# Fitting a helical minibinder to a phage integrase domain

The binder covers a largely helical patch on the phage integrase SAM-like domain-containing protein of Clostridium luticellarii. Valine, isoleucine and phenylalanine form its hydrophobic middle, with lysines along one rim and a leucine-bearing loop along another.

Target sequence: MVKKGRKTGYSIGIVKKEKLLFKGLCVIYFKKCEANGISEYTIRGYKNVLKYFLKFEKNDELYCKEININMFEDFKLYLKHERKVKDITVNSYIRKLTPMLTYGMQLGYIERFPYSYVKRQEVYKDIYTDKELLILLKRS

Starting binder, with 63 residues in three helices: QDEFDRRFPVALRLLPRLERTLRRRGRSAAEREALILQLANAAFEMPSLEEFVRAAERFIRRA

Co-folded model of the target and the binder:
């Protein structure tokens, strides 16, 4: 006897790699964060950045496989030009987004790509403070 | 409230329940990972939050 009618969407079934929603991956990541003692305040910050990223894409069904370096770079531009946030705030959002992306890359759902951060405007004047340079270099 | 804000906390509450159930039943790490992914993905695919919760409760009970 074969069960039919699963097309109505009321049964939970196997998820193909290419059909994993980014939101689904992220809720699993947040479960891990809570289990590891990450504060509710910090998780709310991650959730807020996730919402900005999904709004930027205008795609309620964003699949992990669709995420690539071009989308990541376009998100930085969206934050800077559409949301008009300062460069330090852009980098703060990126630091909250990248753990979710890295988790997907580690599991093989997102193809790996390098991250880059927006440089502060003052640094384009050939003037870095030692503190600012140290912050930039600690990411390596 | 948008649908994301309604569904995300519910999914976040149900996933630990599923994991605890799977561990008590001796499921392997690979099996647990697969079933966790299925529940998490369903949280955002189902037509409504109520339909998701009903399907999830059955899913966890059968796990």
């Amino acid at each position: 006897m074969v069960k039919k009618g699963r097309k109505t969407g009321y049964s939970i079934g196997i998820v193909k790699k290419e059909k994993l929603l980014f939101k689904g991956l992220c809720v699993i990541y947040f479960k891990k964060c809570e289990a590891n003692g990450i504060s509710e305040y910090t998780i709310r910050g991650y959730k807020n950045v996730l919402k900005y990223f999904l709004k930027f894409e205008k795609n309620d069904e964003l699949y992990c496989k669709e995420i690539n370096i071009n989308m990541f770079e376009d998100f930085k531009l969206y934050l800077k030009h559409e949301r008009k946030v300062k460069d330090i705030t852009v980098n703060s959002y990126i630091r909250k987004l990248t753990p979710m992306l890295t988790y997907g890359m580690q599991l093989g759902y997102i193809e790996r790509f390098p991250y880059s951060y927006v440089k502060r405007q003052e640094v384009y004047k050939d003037i870095y403070t030692d503190k600012e340079l140290l912050i930039l270099l600690k990411r390596s | 409230q948008d649908e994301f804000d309604r569904r995300f906390p519910v999914a976040l509450r149900l996933l630990p329940r599923l994991e605890r159930t799977l561990r008590r039943r001796g499921r392997s790490a690979a099996e647990r990972e697969a079933l966790i992914l299925q529940l998490a993905n369903a949280a955002f695919e189902m037509p409504s939050l109520e339909e998701f919760v009903r399907a999830a409760e059955r899913f966890i009970r059968r796990a």

None of these binders has been made or assayed, so every structure and binding effect is a prediction. Each round applies two edits to the current lead, initially the starting binder.

## The helical face and its edges

Round 1 pairs D2N with A56R. The binder's Asp2, ahead of helix 1, has no stable partner, and its Ala56, in helix 3, grazes target Ile12. Predicted binding is far weaker. Neither new residue holds a contact, but the binder shifts, and its Phe4 and Asp5 lose target Lys47. The edited positions' contacts do not explain the shift.

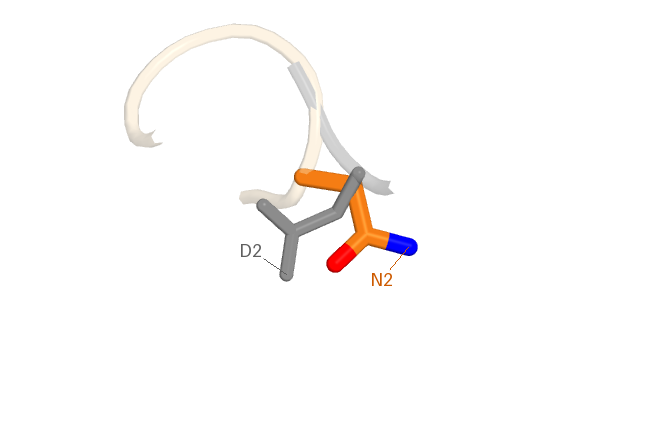
D2N with the old binder laid onto the new pose, old side chain gray and new orange; target residues, blue in close-ups, are too distant to appear. In every panel, a dashed line is a polar contact in that particular model; the text follows the consensus of the predictions, so the two can differ.

Round 2 tries F8Y and P47A. Binder Phe8, in helix 1, lies against target Val27, Phe30 and Lys47, while the binder's loop residue Pro47 meets target Tyr10. The modelled interface deteriorates sharply. The new tyrosine keeps the same partners, but the alanine leaves Tyr10 and binder Phe4 loses much of its packing. Burying a hydroxyl or loosening the loop could each be costly.

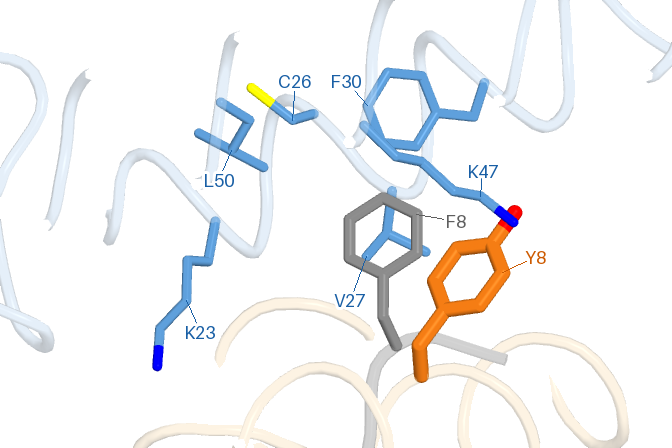
F8Y beside target Val27, Phe30 and Lys47.

Round 3 combines A40L and M46A. Binder Ala40, in helix 2, faces target Gly24 and Ile28, and binder Met46, in the following loop, covers target Tyr10, Ser11 and Ile12. The pair gives much weaker predicted binding. The leucine adds target Val27, the alanine keeps only Tyr10, and the binder moves. Either added bulk or lost methionine packing might displace it.

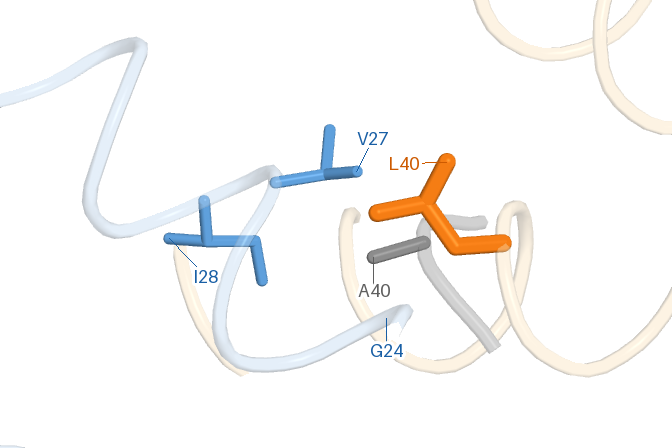
A40L against target Gly24, Val27 and Ile28.

Round 4 brings E19A, at a helix 1 glutamate that forms a salt bridge with target Lys31, and M46Y, at the methionine covering target Tyr10 to Ile12. Predicted binding is far weaker. The binder cannot be placed reliably, so no contacts are available to explain why.

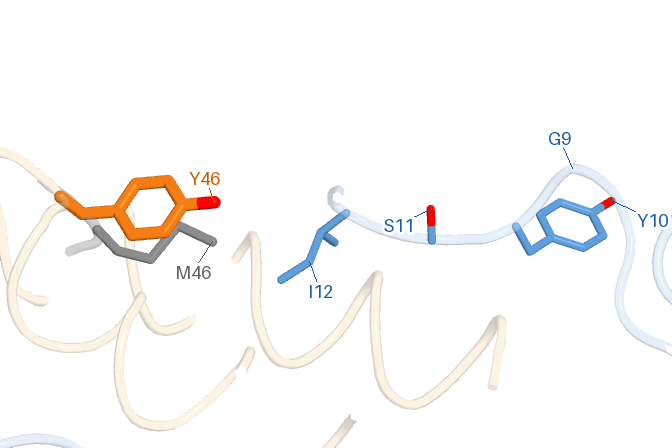
M46Y near target Tyr10, Ser11 and Ile12.

## The lysine rim and the leucine loop

Round 5 introduces P9D and L37V. Binder Pro9, in helix 1, has no lasting contact, while binder Leu37, in helix 2, touches target Leu20, Ile28 and Tyr109. The modelled interface improves, and this design becomes the current lead. The aspartate forms a salt bridge with target Lys47, the valine settles against target Glu18 and Leu20, and binder Glu33 gains a hydrogen bond to target Tyr109. Charge pairing, removing a helical proline and repacking helix 2 may all contribute.

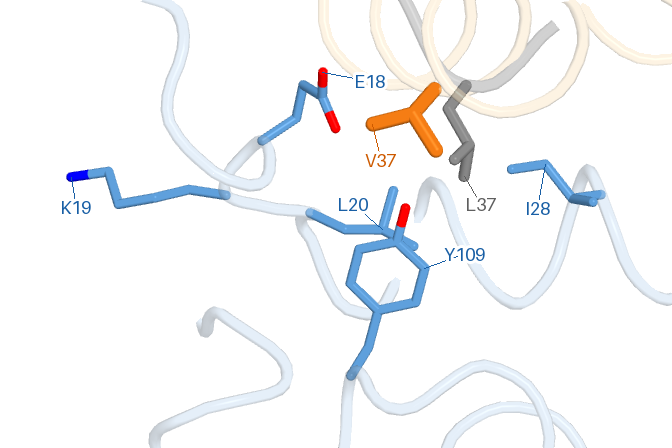
L37V among target Glu18, Leu20, Ile28 and Tyr109.

Round 6 tests D2E and A34R. Binder Asp2 now pairs with target Lys51, and binder Ala34, in helix 2, brushes target Glu18. Predicted binding is about the same, so neither edit is kept. Neither new side chain finds a steady partner, suggesting that the Lys51 bridge is dispensable.

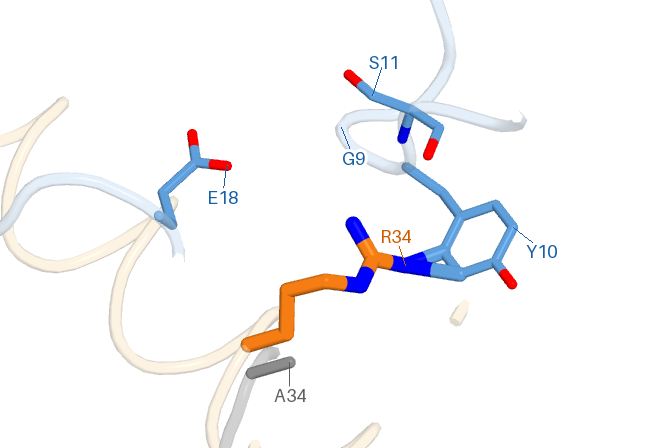
A34R with target Tyr10 and Glu18.

Round 7 applies L12F and E19K to helix 1. Binder Leu12 rests on target Val27, Phe30 and Lys31, the lysine that binder Glu19 bridges. The modelled interface holds level, and the current lead stays. The phenylalanine leaves Val27, reaches target Glu34 and Ile43, and makes a backbone hydrogen bond to Lys31, while the salt bridge disappears. Gains and losses may cancel.

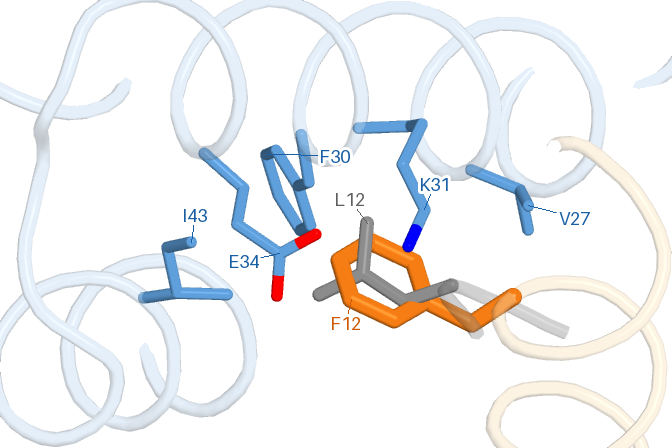
L12F beside target Phe30, Lys31, Glu34 and Ile43.

Round 8 revisits A34R and A40L together. The first alanine skims target Glu18, and the second sits on target Gly24 and Ile28. Predicted binding is stronger, and both edits join the current lead. The arginine lies against Glu18, and the leucine spans target Leu20, Gly24, Val27 and Ile28, although binder Asp9 loses its salt bridge. Leucine plausibly fills the space above the glycine, which has no side chain. Given round 3, any benefit seems to depend on the rest of the binder.

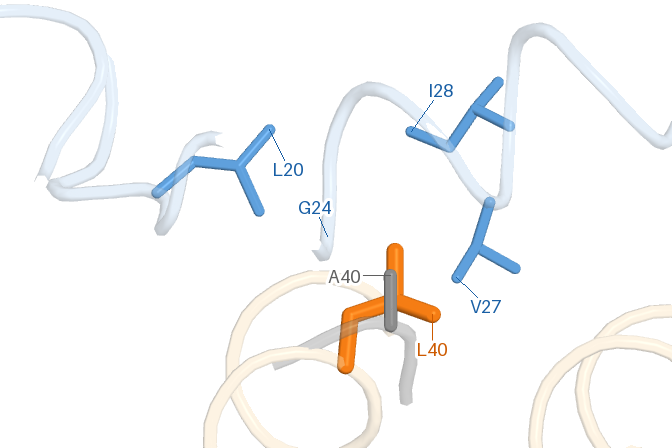
A40L among target Leu20, Gly24, Val27 and Ile28.

## Polar contacts around the patch

Round 9 makes A11E and E33L. Binder Ala11, in helix 1, touches target Val27. Binder Glu33, in helix 2, bridges target Lys17, rests against Glu18 and hydrogen-bonds to Tyr109. The modelled interface deteriorates greatly. The new glutamate keeps Val27 and pairs with target Lys23, but the leucine only grazes target Ile28. Losing the polar network, or putting a charge beside valine, probably outweighs the new bridge.

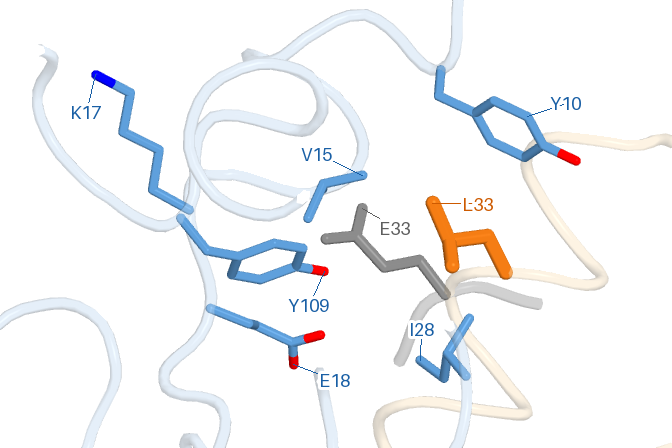
E33L with target Lys17, Glu18, Ile28 and Tyr109.

Round 10 puts R34K and E45R into helix 2. Binder Arg34 contacts target Glu18, while binder Glu45 touches target Leu21, hydrogen-bonds to Tyr63 and sits near the similarly charged Glu61. Predicted binding hardly moves, and the edits are dropped. The lysine keeps Glu18, and the arginine retains the glutamate's partners while bridging Glu61. Surface salt bridges often gain little because water competes for both charges, which may apply here.

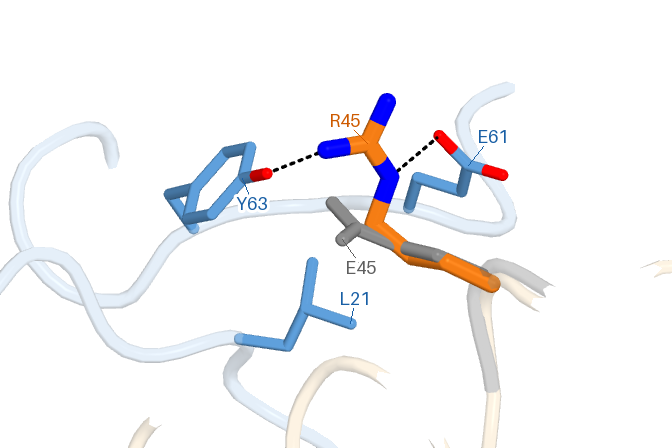
E45R beside target Leu21, Glu61 and Tyr63.

Round 11 changes helix 1 with F4H and E19I. Binder Phe4 nestles among target Lys23, Lys47, Leu50 and Lys51, and binder Glu19 pairs with target Lys31. Weaker predicted binding follows. The histidine hydrogen-bonds to Lys23 and keeps Lys51 but loses Lys47 and Leu50, while the isoleucine finds no stable contact. A smaller, polar ring may cover this site less well, though the lost bridge could also matter.

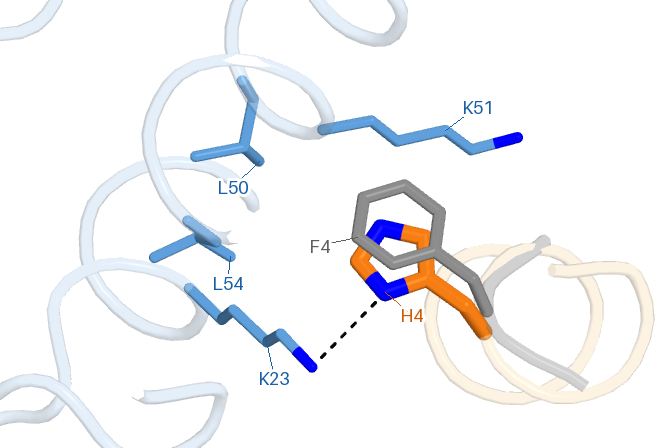
F4H near target Lys23, Leu50 and Lys51, with the old binder laid onto the new pose.

Round 12 tries P16M, where binder helix 1 touches target Lys31, and E45S, at the glutamate beside target Leu21, Glu61 and Tyr63. The modelled interface is neither better nor worse, leaving the current lead in place. The methionine keeps Lys31, while the serine merely brushes Glu61. Relief from charge repulsion may offset the lost contacts.

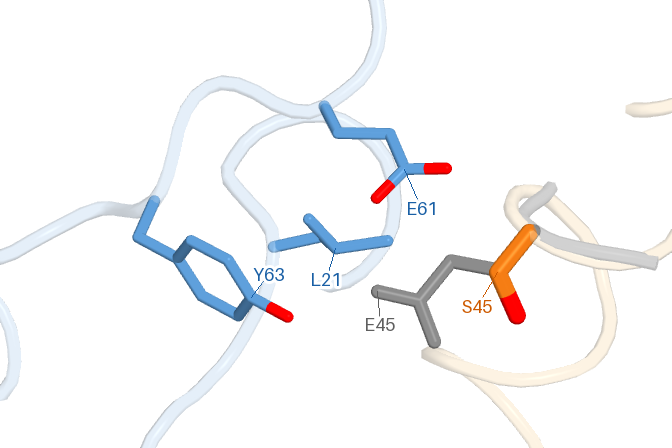
E45S near target Leu21, Glu61 and Tyr63.

Round 13 couples D2S with E45R, replacing the binder aspartate that bridges target Lys51 and the glutamate near target Glu61. With predicted binding essentially unchanged, neither is retained. The serine scarcely reaches Lys51, and the arginine bridges Glu61, so one apparently minor salt bridge replaces another.

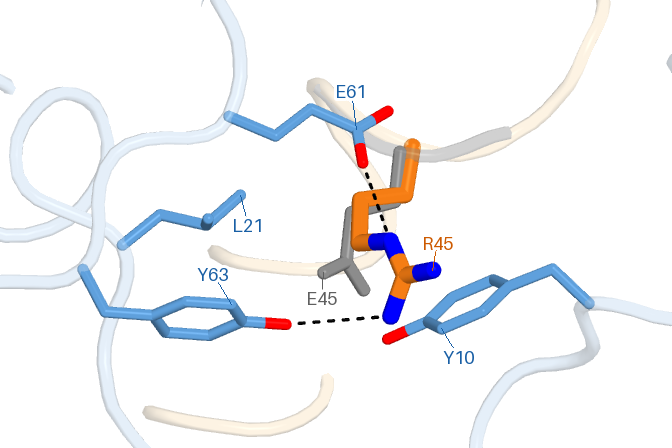
E45R with target Leu21, Glu61 and Tyr63, the old binder overlaid on the new pose.

Round 14 uses D2Y and E19W at the binder's acidic partners for target Lys51 and Lys31. The modelled interface deteriorates. Neither aromatic ring makes a lasting contact. Earlier variants tolerate losing either bridge, so the cost may come from losing both or from leaving large rings exposed.

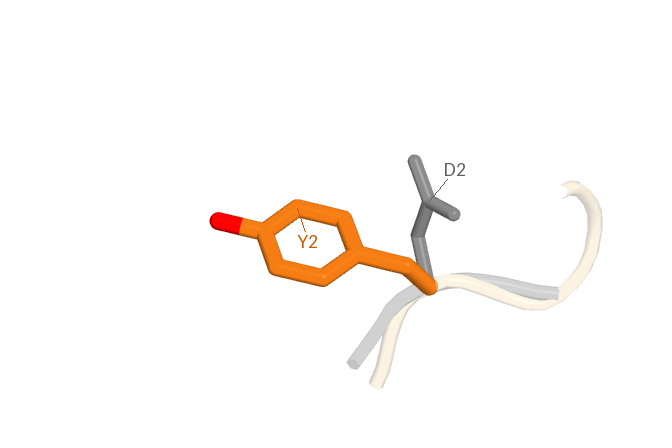
D2Y with the old binder overlaid on the new pose and no target residue near enough to draw.

Round 15 joins L35R to E45R. Binder Leu35, in helix 2, has no regular target contact, and binder Glu45 meets target Leu21 and Tyr63. Predicted binding stays level, as does the choice of current lead. Binder Arg35 remains unengaged, while Arg45 again bridges target Glu61 without evident benefit.

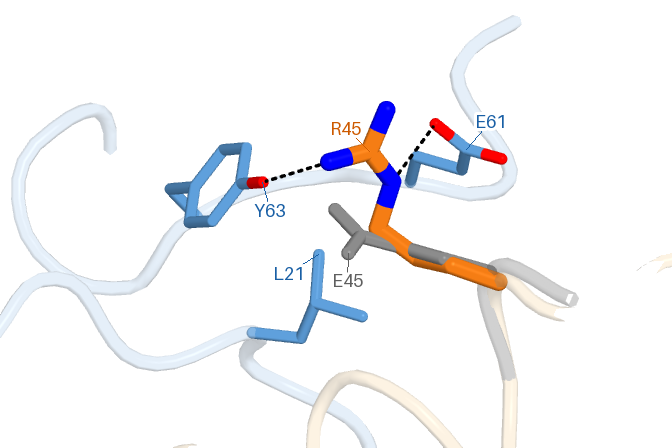
E45R facing target Leu21, Glu61 and Tyr63.

## Hydrophobic contacts of helices 1 and 2

Round 16 makes F4S and V37F. Binder Phe4 contacts target Leu50 and the surrounding lysines, and binder Val37 touches target Glu18 and Leu20. Predicted binding is much weaker, and no dependable pose emerges. Serine may remove useful packing, or phenylalanine may crowd the target loop, but both explanations are tentative.

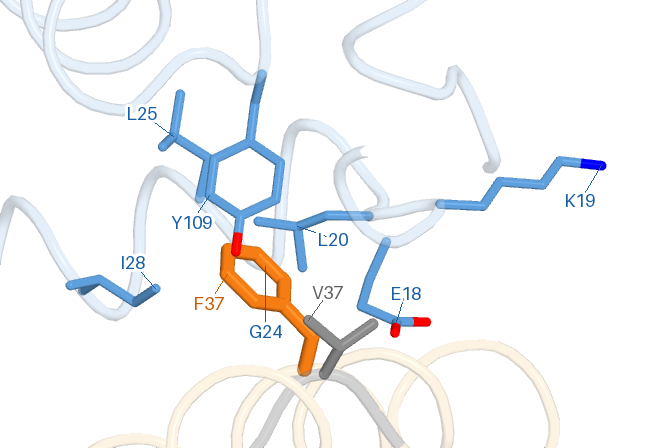
V37F near target Glu18, Leu20 and Ile28, with the variant laid onto the earlier design's pose.

Round 17 tests V37A, at the valine against target Glu18 and Leu20, with E45R, at the glutamate against target Leu21 and Tyr63. The modelled interface is comparable, so the current lead stands. The alanine keeps only Glu18, and the arginine pairs with target Glu61. A smaller side chain seems tolerable at binder position 37, at least in this combination.

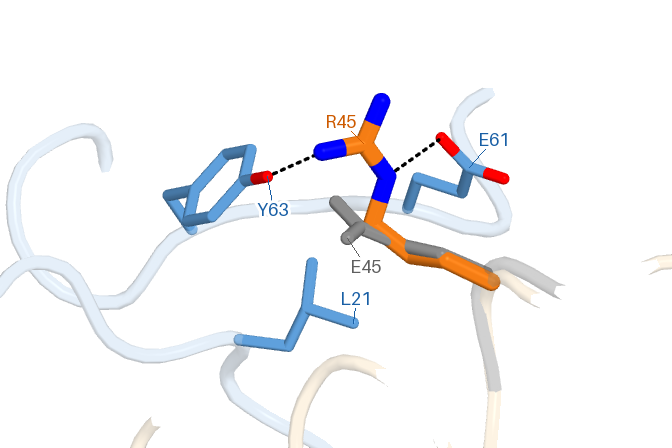
E45R alongside target Leu21, Glu61 and Tyr63.

Round 18 combines D2S and F8L. Binder Asp2 bridges target Lys51, and binder Phe8 now spreads across target Lys23, Cys26, Val27, Phe30, Lys47 and Leu50. Little changes in predicted binding, and the edits are set aside. The serine has no steady partner, and the leucine retains just Val27 and Phe30. Covering those central hydrophobic residues may be enough.

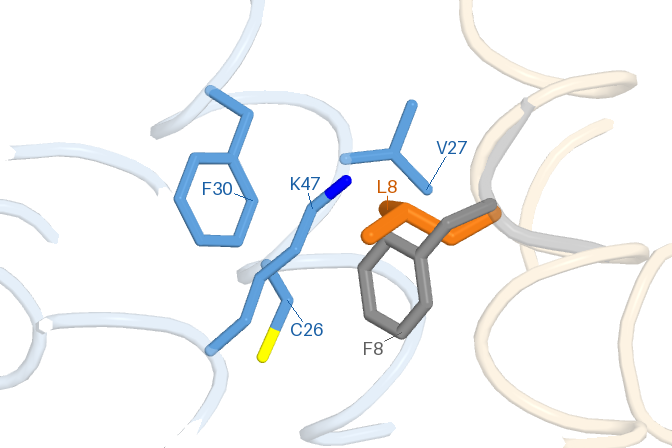
F8L beside target Cys26, Val27, Phe30 and Lys47, with the old binder laid onto the new pose.

Round 19 pairs F8L with F44Q. Binder Phe8 covers the area around target Val27 and Phe30, and binder Phe44, in helix 2, lies on target Lys23 and Val27. The modelled interface deteriorates severely, with no trustworthy placement of the binder. Since round 18 tolerates F8L, the likely cause is the polar glutamine or the loss of both rings together.

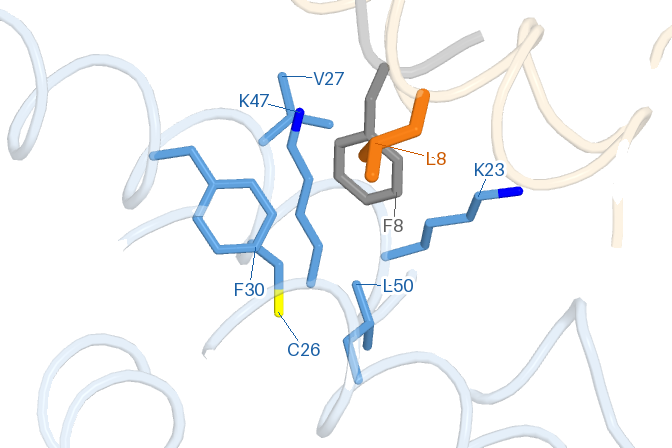
F8L among target Lys23, Val27, Phe30 and Leu50.

## The whole interface

The best design comes from round 8 and carries P9D, A34R, L37V and A40L. Its modelled pose is confident, and its predicted binding is far stronger than the starting binder's.

Final sequence: QDEFDRRFDVALRLLPRLERTLRRRGRSAAERERLIVQLLNAAFEMPSLEEFVRAAERFIRRA

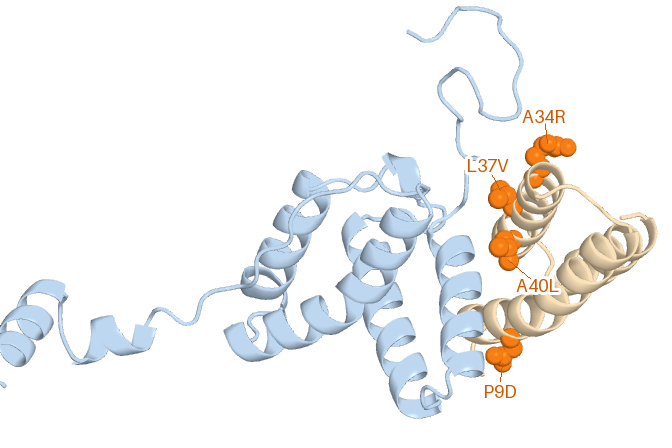
The final complex, target pale blue and binder pale orange, with side chains that differ from the start as orange spheres.

The predictions favor a hydrophobic face built from two binder helices. On helix 1, Phe4 sits by target Leu50, while Phe8, Leu12 and Leu15 cover the area around target Val27, Ile28 and Phe30. Leucine can serve at binder position 8 and phenylalanine at 12. On helix 2, the favored combination is a compact residue at 37, leucine at 40 over target Gly24, and phenylalanine at 44.

Around that face, the favored design keeps polar partners: binder Glu33 for target Lys17 and Tyr109, binder Asn41 for the backbone of target Lys19 and Leu21, and acidic residues along the lysine rim. Arginine or lysine at binder position 34 reaches target Glu18, and position 45 accepts varied polar side chains with no predicted gain.

The changes to avoid are inferred from paired edits, so each remains uncertain on its own. The predictions disfavor designs with polar replacements at binder positions 4 or 44, tyrosine at 8, a charge at 11, leucine at 33, a bulky ring at 37, or aromatic rings in place of both acids at 2 and 19.